# Substitutions in a nanobody directed at a 2Fe-2S ferredoxin-type protein

The target was a 2Fe-2S ferredoxin-type domain-containing protein from Rhizobiaceae.

Target sequence: MTKIFVTDPAGRETALEAENGELLMKVLRTAGLGIKGSCEGALSCGSCHVHIDPATNDLLEPPAEDEIDMIDLADGAISTSRFSCQIRISPTLDGLRLSIPA

Starting nanobody (VHH), numbered sequentially along the chain: EVQLVESGGRLVRTGGSLRLSCAASGFPSGKYLMGWFRQAPGKEREVVAAISMSGRSAWHADFVKGRFTISRDNAKNTVYLQMNSLKPEDTAVYYCAALDRGNYVREENYKYWGQGTQVTVSS

Co-folded model of the target and the binder:
């Protein structure tokens, strides 16, 4: 299990215990914190868009070119934006902090 | 040295069409999201369209939607703006720019800029 911290659009932070190997999108959806989960890993929809806290962004490997290609056009994109469907939980992400864009 | 060079701007009549080109050099093709901006005399510069690094995804401002189409050819490291059904209001200097990261509608997020090409649409 890996501990992550998620801030919802209302500003409420929740600590989650996430199973290693799971997609972050699934972890968020199961916790009821998910962005509308119609995306199913499709990079074009933007519904799995999260803002990674800059202080913990270096815990993540850089996004693949395909992800950057789509994320920079996502509504509300910032420099640490990621798609949660592209992030798998691993022990190296312990302490990852992120927020759900409004 | 990174350079962006726009071309294709000229005088056209209302209802006409133009294609603008932006040739990029000095950085790897497909490395940056690219945007087209325009600035009419006395007005602030505004984003017209943006296209993802691969060219698979594009955004167009509402005031040009259905009339303008951004595209890119990464083999030629060139970005295009096809402008159809031109109106006098489209008269402006058009700039291409390369996005660093961040919100693509904000011009301060763009790292490299061209010199601009003048488009004039007459009645």
């Amino acid at each position: 299990m890996t501990k992550i911290f998620v801030t919802d659009p209302a500003g409420r932070e929740t600590a989650l215990e996430a199973e290693n190997g799971e997609l972050l999108m699934k972890v968020l959806r199961t916790a009821g914190l998910g962005i509308k989960g119609s995306c199913e890993g499709a990079l074009s929809c933007g519904s799995c868009h999260v803002h990674i806290d800059p202080a913990t962004n270096d815990l993540l490997e850089p996004p693949a070119e395909d992800e950057i290609d789509m994320i920079d056009l996502a509504d509300g994109a910032i420099s640490t934006s990621r798609f949660s469907c592209q992030i798998r939980i691993s022990p190296t992400l312990d302490g990852l902090r992120l927020s759900i864009p409004a | 040295e990174v350079q962006l060079v726009e071309s294709g701007g000229r005088l056209v009549r209302t209802g006409g069409s133009l294609r603008l080109s932006c040739a990029a050099s000095g950085f790897p093709s497909g490395k940056y999201l690219m945007g087209w901006f325009r600035q009419a005399p006395g007005k602030e510069r505004e984003v017209v369209a943006a296209i993802s690094m691969s060219g698979r995804s594009a955004w167009h401002a509402d005031f040009v939607k259905g009339r303008f189409t951004i595209s890119r050819d990464n083999a030629k490291n060139t970005v295009y703006l096809q402008m159809n059904s031109l109106k006098p209001e489209d008269t402006a200097v058009y700039y291409c720019a390369a996005l660093d990261r961040g919100n693509y509608v904000r011009e301060e997020n763009y790292k490299y800029w061209g010199q601009g090409t003048q488009v004039t649409v007459s009645s």

All structures and binding effects described here came from computation, not from experiment.

Step 1. Changing S to D at position 52 and S to L at position 57, both in the binder's CDR2, lowered computed binding. Neither the starting design nor the variant could be placed reliably on the target, so no contacts explained the decline, and the effects of the added charge and the added bulk could not be separated. The starting design remained the baseline.

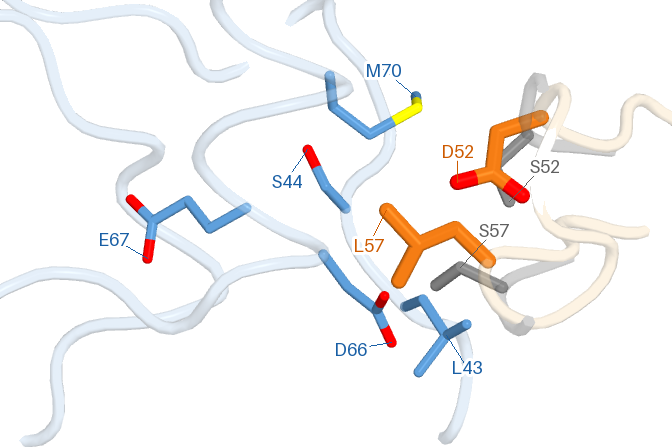
S to D at position 52 and S to L at position 57, with the old binder overlaid on the new pose, showing old side chains in gray, new ones in orange and target L43, S44, D66, E67 and M70 in blue. Here and below, any dashes link polar atoms that lie close in one sampled model; the text follows the consensus of the predictions, so the two can differ.

Step 2. A CDR3 variant with R to K at position 101 and G to A at position 102 underperformed the baseline in silico. These substitutions shortened a basic side chain and added a methyl group beside it. The binding geometry was again uncertain before and after, leaving the result without a structural explanation. Neither substitution was kept.

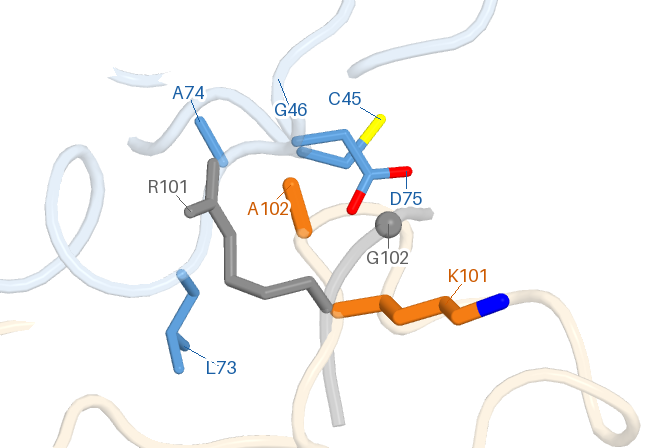
R to K at position 101 and G to A at position 102, with the old binder overlaid on the new pose, near target C45, G46, L73, A74 and D75.

Step 3. With Y to F at position 104 in CDR3, the nanobody was predicted to bind better. The model now gave a defined complex, in which binder F104 rested against target L73. Phenylalanine is tyrosine without its hydroxyl, and the less polar ring plausibly suited the leucine better, although there was no trustworthy placement of the tyrosine for comparison. This variant became the baseline.

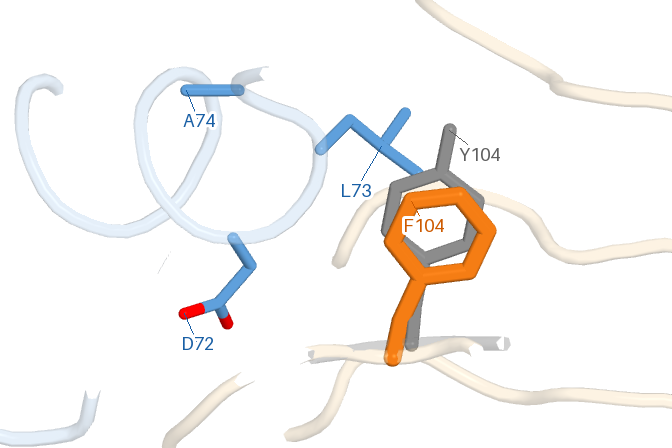
Y to F at position 104, beside target D72, L73 and A74.

Step 4. Combining K to R at position 31 in CDR1 with R to Y at position 101 made binding much less likely, by the model. In the baseline, binder K31 lay against target E65 and formed a salt bridge with it. Binder R101 paired with the charge of target D72, packed against S79 and hydrogen-bonded to the backbone of S79 and S81. The variant had no dependable placement and was dropped. Tyrosine lacks the charge and branched donor group of arginine, which may have mattered, but neither substitution was tested alone.

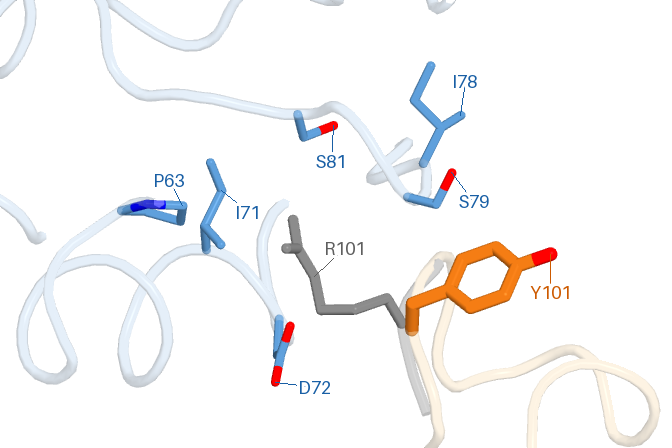
R to Y at position 101, overlaid on the baseline pose, with target P63, I71, D72, I78, S79 and S81.

Step 5. Computed binding fell sharply with R to K at position 101 and N to D at position 103. Binder R101 had engaged target D72, S79 and S81, while the main chain of binder N103 had hydrogen-bonded to that of target A77. No clear binding mode remained. Aspartate could in principle keep a main-chain bond, but its charge may have been unwelcome on this acidic surface, and the lysine could also have been responsible. The baseline was unchanged.

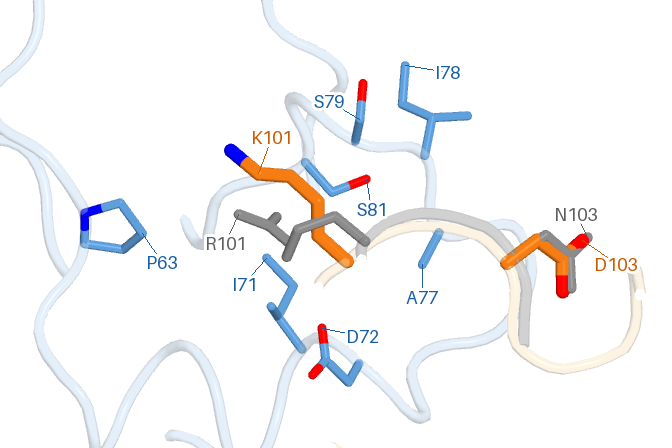
R to K at position 101 and N to D at position 103, overlaid on the baseline pose, with target D72, A77, I78, S79 and S81.

Step 6. A variant carrying G to S at position 30 in CDR1 and A to S at position 58 in CDR2 outperformed the baseline in silico. Position 30 made no consistent target contact in either form, and position 58 only grazed target L73 before and after. Elsewhere, binder M53 exchanged its packing against target I68 for packing against E65. These contacts did not clearly explain the gain, and neither serine could be credited alone. Both were carried into the new baseline.

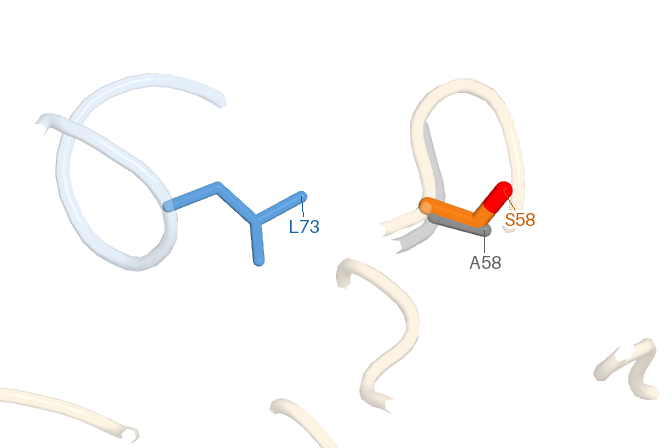
A to S at position 58, beside target L73.

Step 7. Together, S to F at position 54 in CDR2 and R to W at position 101 were predicted to be very harmful. Binder S54 had hydrogen-bonded to target D69 through its side chain and backbone. In this baseline, binder R101 lay against target S79 and bonded to its backbone. The variant could not be positioned with confidence and was discarded. Large aromatic groups probably fitted poorly at one or both of these polar sites.

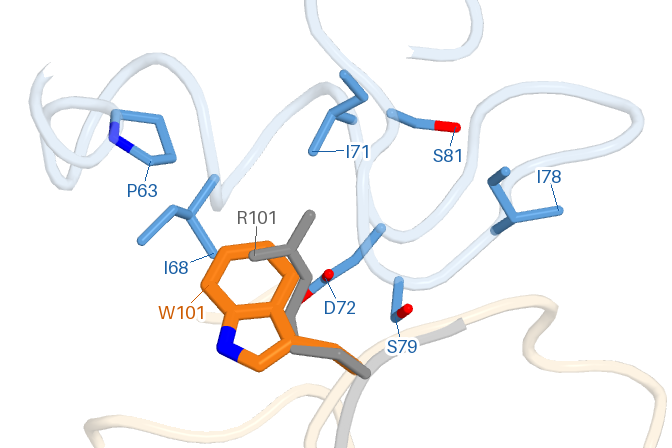
R to W at position 101, overlaid on the baseline pose, with target P63, I68, I71, D72, S79 and S81.

Step 8. The single substitution of G to W at position 102 sent computed binding far down. The glycine had sat close to target D72, A77, I78 and S79 while making only light contact. With tryptophan, the model found no convincing complex. There was probably too little room for an indole ring, or CDR3 may have needed the backbone freedom of glycine, so light contact did not imply a position open to change. Glycine was retained.

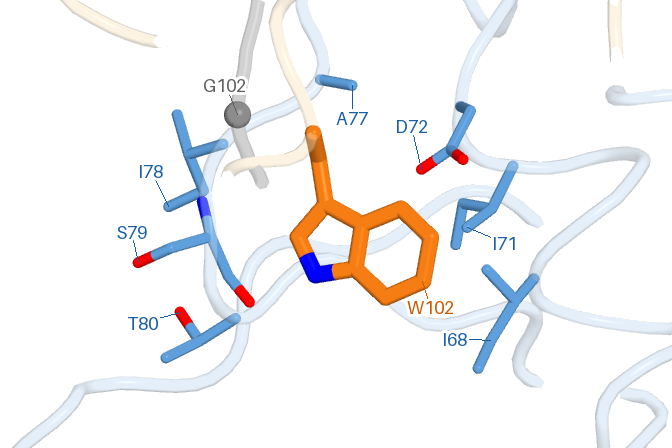
G to W at position 102, overlaid on the baseline pose, with target D72, A77, I78, S79 and T80.

Step 9. On its own, R to K at position 101 left the nanobody much less likely to bind, by the model. The arginine had packed against target S79 and donated a hydrogen bond to its backbone, whereas the lysine variant had no well-defined orientation. Because lysine is also positive, charge alone appeared insufficient here. The longer reach of arginine and its flat guanidinium group were the likelier requirements, and R101 stayed in the baseline.

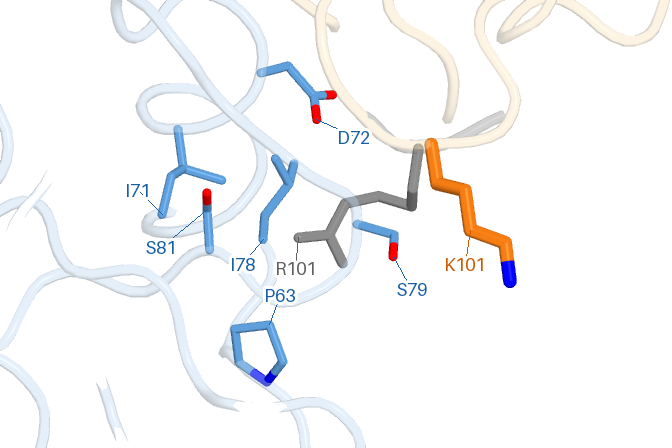
R to K at position 101, overlaid on the baseline pose, with target P63, I71, D72, I78, S79 and S81.

Step 10. Trimming L to A at position 99 in CDR3 gave a variant predicted to bind far worse. Binder L99 had pressed against target D72, and without it the placement of the nanobody became uncertain. A methyl group may have been too small to fill that space or to support the surrounding loop. The leucine was kept.

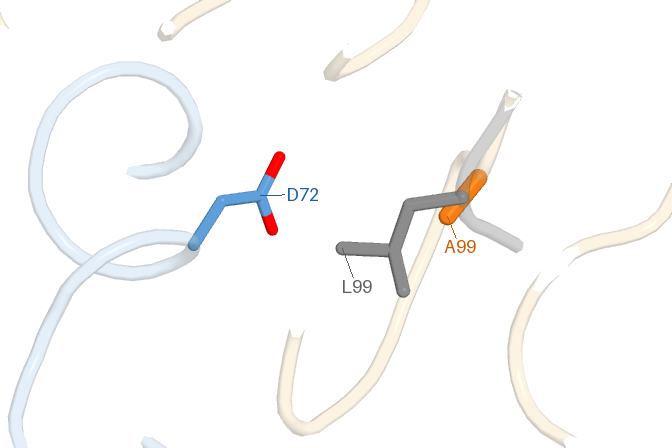
L to A at position 99, overlaid on the baseline pose, with target D72.

Step 11. With R to F at position 56 in CDR2, the design greatly underperformed in silico. Binder R56 had formed salt bridges with D66 and D69 on the target helix. Phenylalanine offers no countercharge to these carboxylates, which probably explained why the variant lacked a reliable binding mode. The substitution was not adopted.

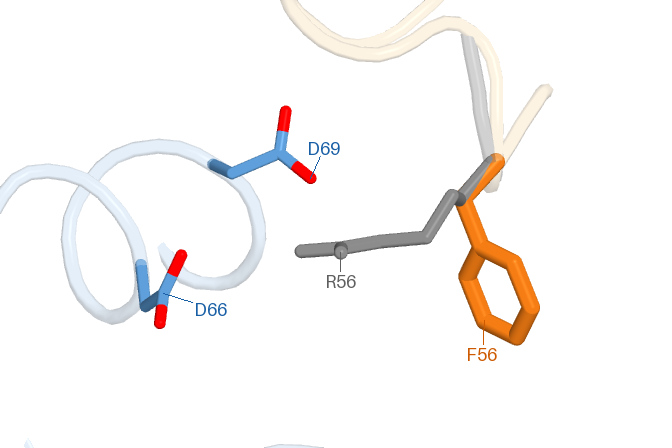
R to F at position 56, overlaid on the baseline pose, with target D66 and D69.

Step 12. Changing M to R at position 53 in CDR2 raised computed binding by a large margin. The methionine had packed against target E65 and D69, with its backbone hydrogen-bonded to D69. Arginine preserved the D69 contacts, packed against I68 in place of E65, and added a salt bridge and a backbone hydrogen bond to target D72. Nearby, the packing of binder S52 shifted from target D69 to D72, binder W59 came against target L73, and binder L99 no longer packed against target D72. Arginine seemed to suit the site because its long stem could pack as methionine had while its tip complemented the acidic helix. The variant became the baseline.

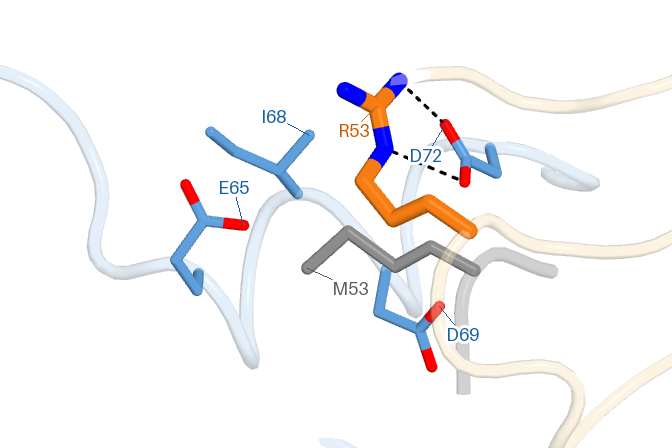
M to R at position 53, with target E65, I68, D69 and D72.

Step 13. The pair R to K at position 53 and S to K at position 54 was predicted to be strongly harmful. Binder R53 had engaged target I68, D69 and D72, and binder S54 had hydrogen-bonded to D69. Despite carrying more positive charge toward an acidic helix, the variant gave no credible complex. Side-chain shape and hydrogen-bond geometry thus appeared to outweigh net charge, though the share of each lysine was unknown. The baseline stood.

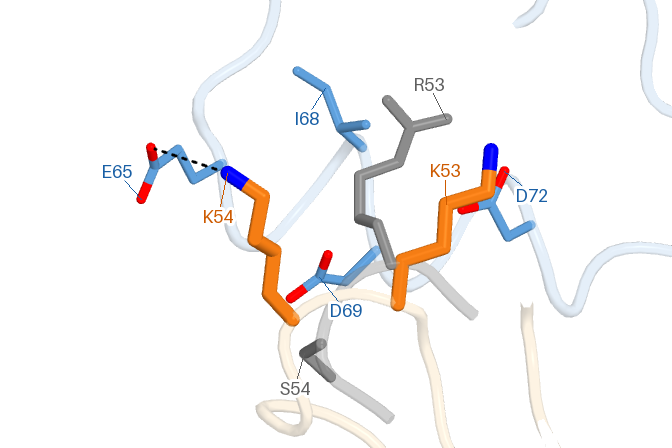
R to K at position 53 and S to K at position 54, with target E65, I68, D69 and D72.

Step 14. Repeated on the baseline that now carried R53, R to K at position 101 again lowered computed binding steeply. This time the complex remained interpretable. Binder K101 still lay against target S79 but lacked the hydrogen bonds that arginine made to the backbone of S79 and S81. Packing was also lost between binder R53 and target D69, and between binder W59 and target L73. This suggested that the guanidinium bonds helped to seat CDR2 as well as CDR3. Arginine was retained.

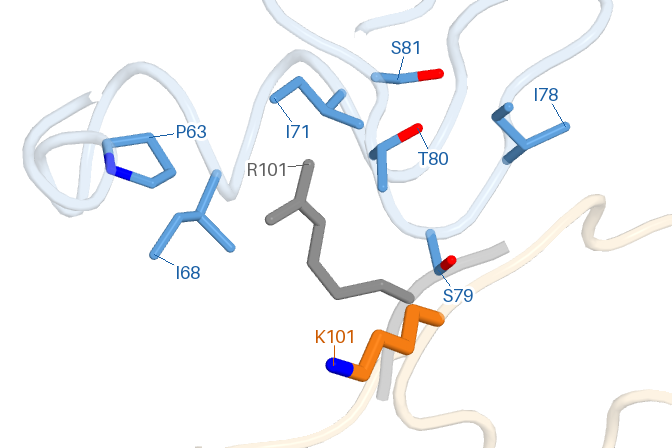
R to K at position 101, with target P63, I68, I71, I78, S79, T80 and S81.

Step 15. The substitution of S to R at position 57 was predicted to be harmless, leaving computed binding about level. The serine had only brushed target L73. Arginine packed against target M70 and L73 and hydrogen-bonded to the backbone of D69 and M70. The added contacts brought no clear benefit, perhaps because ordering and desolvating a long charged side chain offset them. The baseline kept S57.

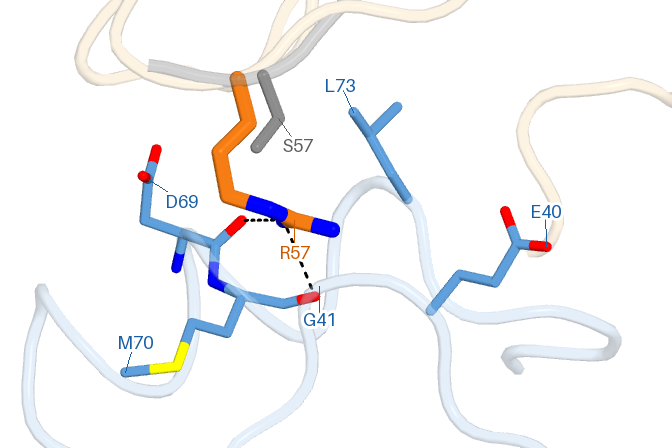
S to R at position 57, with target E40, G41, D69, M70 and L73.

Step 16. A variant with R to S at position 101 and G to D at position 102 was far less likely to bind, by the model. Its position on the target was unresolved. Serine was presumably too short to reach the backbone of target S79 and S81, while aspartate added bulk and negative charge where glycine had lain close to target D72. Either could have accounted for the decline, and neither was carried forward.

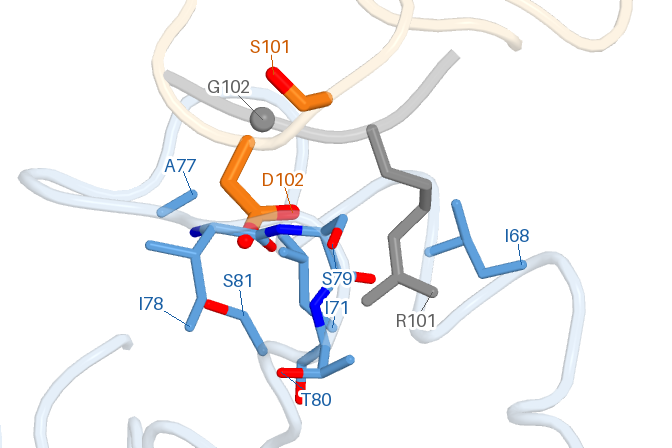
R to S at position 101 and G to D at position 102, overlaid on the baseline pose, with target A77, I78, S79, T80 and S81.

Step 17. After S to Y at position 54, the nanobody was predicted to bind much worse. Tyrosine kept the backbone hydrogen bond to target D69 and packed against E65, I68 and D69, but lost the side-chain bond that serine had made to D69. That target residue also gained packing from binder S52 and backbone bonds from binder G55 and R56. However, binder K31 lost its salt bridge to target E65, and binder R53 and W59 lost their packing against target D69 and L73, respectively. The ring apparently rearranged the interface at the expense of more valuable contacts, and it was not kept.

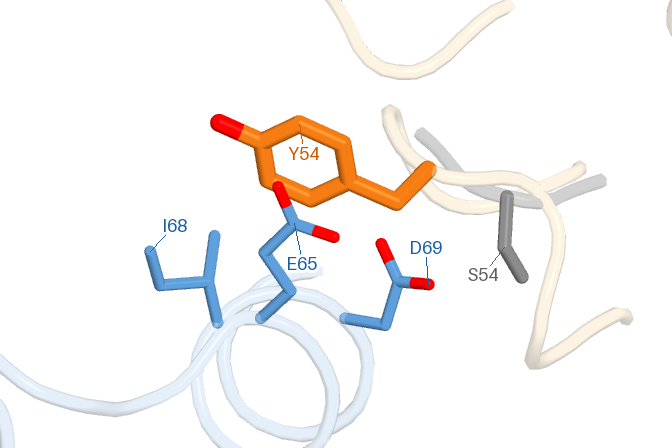
S to Y at position 54, with target E65, I68 and D69.

Step 18. The variant with R to L at position 101 underperformed heavily in silico. A leucine side chain cannot donate the hydrogen bonds that arginine made to the backbone of target S79 and S81, and the model settled on no clear complex. Nonpolar bulk therefore seemed no better a replacement than the charge of lysine had been. The baseline was left as it was.

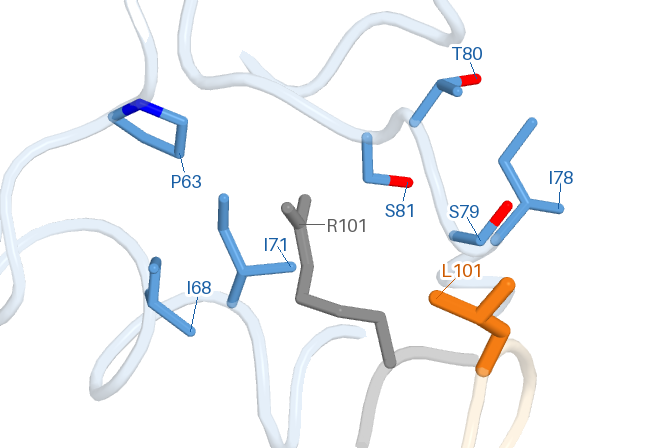
R to L at position 101, overlaid on the baseline pose, with target P63, I68, I71, I78, S79 and S81.

The best design was the variant from step 12, which was predicted to bind far better than the start and had a confidently modelled interface. It carried G to S at position 30, M to R at position 53, A to S at position 58 and Y to F at position 104.

Final sequence: EVQLVESGGRLVRTGGSLRLSCAASGFPSSKYLMGWFRQAPGKEREVVAAISRSGRSSWHADFVKGRFTISRDNAKNTVYLQMNSLKPEDTAVYYCAALDRGNFVREENYKYWGQGTQVTVSS

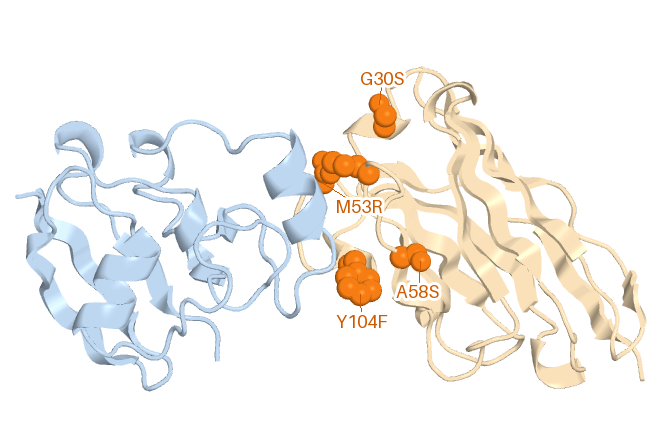
The final complex, with the target in pale blue, the binder in pale orange and side chains that differ from the start as orange spheres.

Overall, the predictions favored a binder that met the target's acidic helix with well-placed basic and small polar side chains. Binder K31 paired with target E65, R56 with target D66 and D69, and R53 with target D72, while the binder's S52 and S54 hydrogen-bonded to target D69. Along the adjoining target segment, they favored arginine at binder position 101 for bonding to the backbone of S79 and S81, glycine at position 102, and a main-chain bond from binder N103 to target A77. Target L73 provided a nonpolar contact for the binder's aromatic W59 and F104, and binder L33 packed against target D72.

The predictions disfavored every tested replacement of binder R101, even lysine, as well as a bulky ring at position 54 or 102, phenylalanine in place of R56, and shortening L99 to alanine. Neither extra positive charge nor extra contact was enough in itself to raise computed binding, which appeared to depend on side chains that reached their partners without disturbing the neighboring bonds.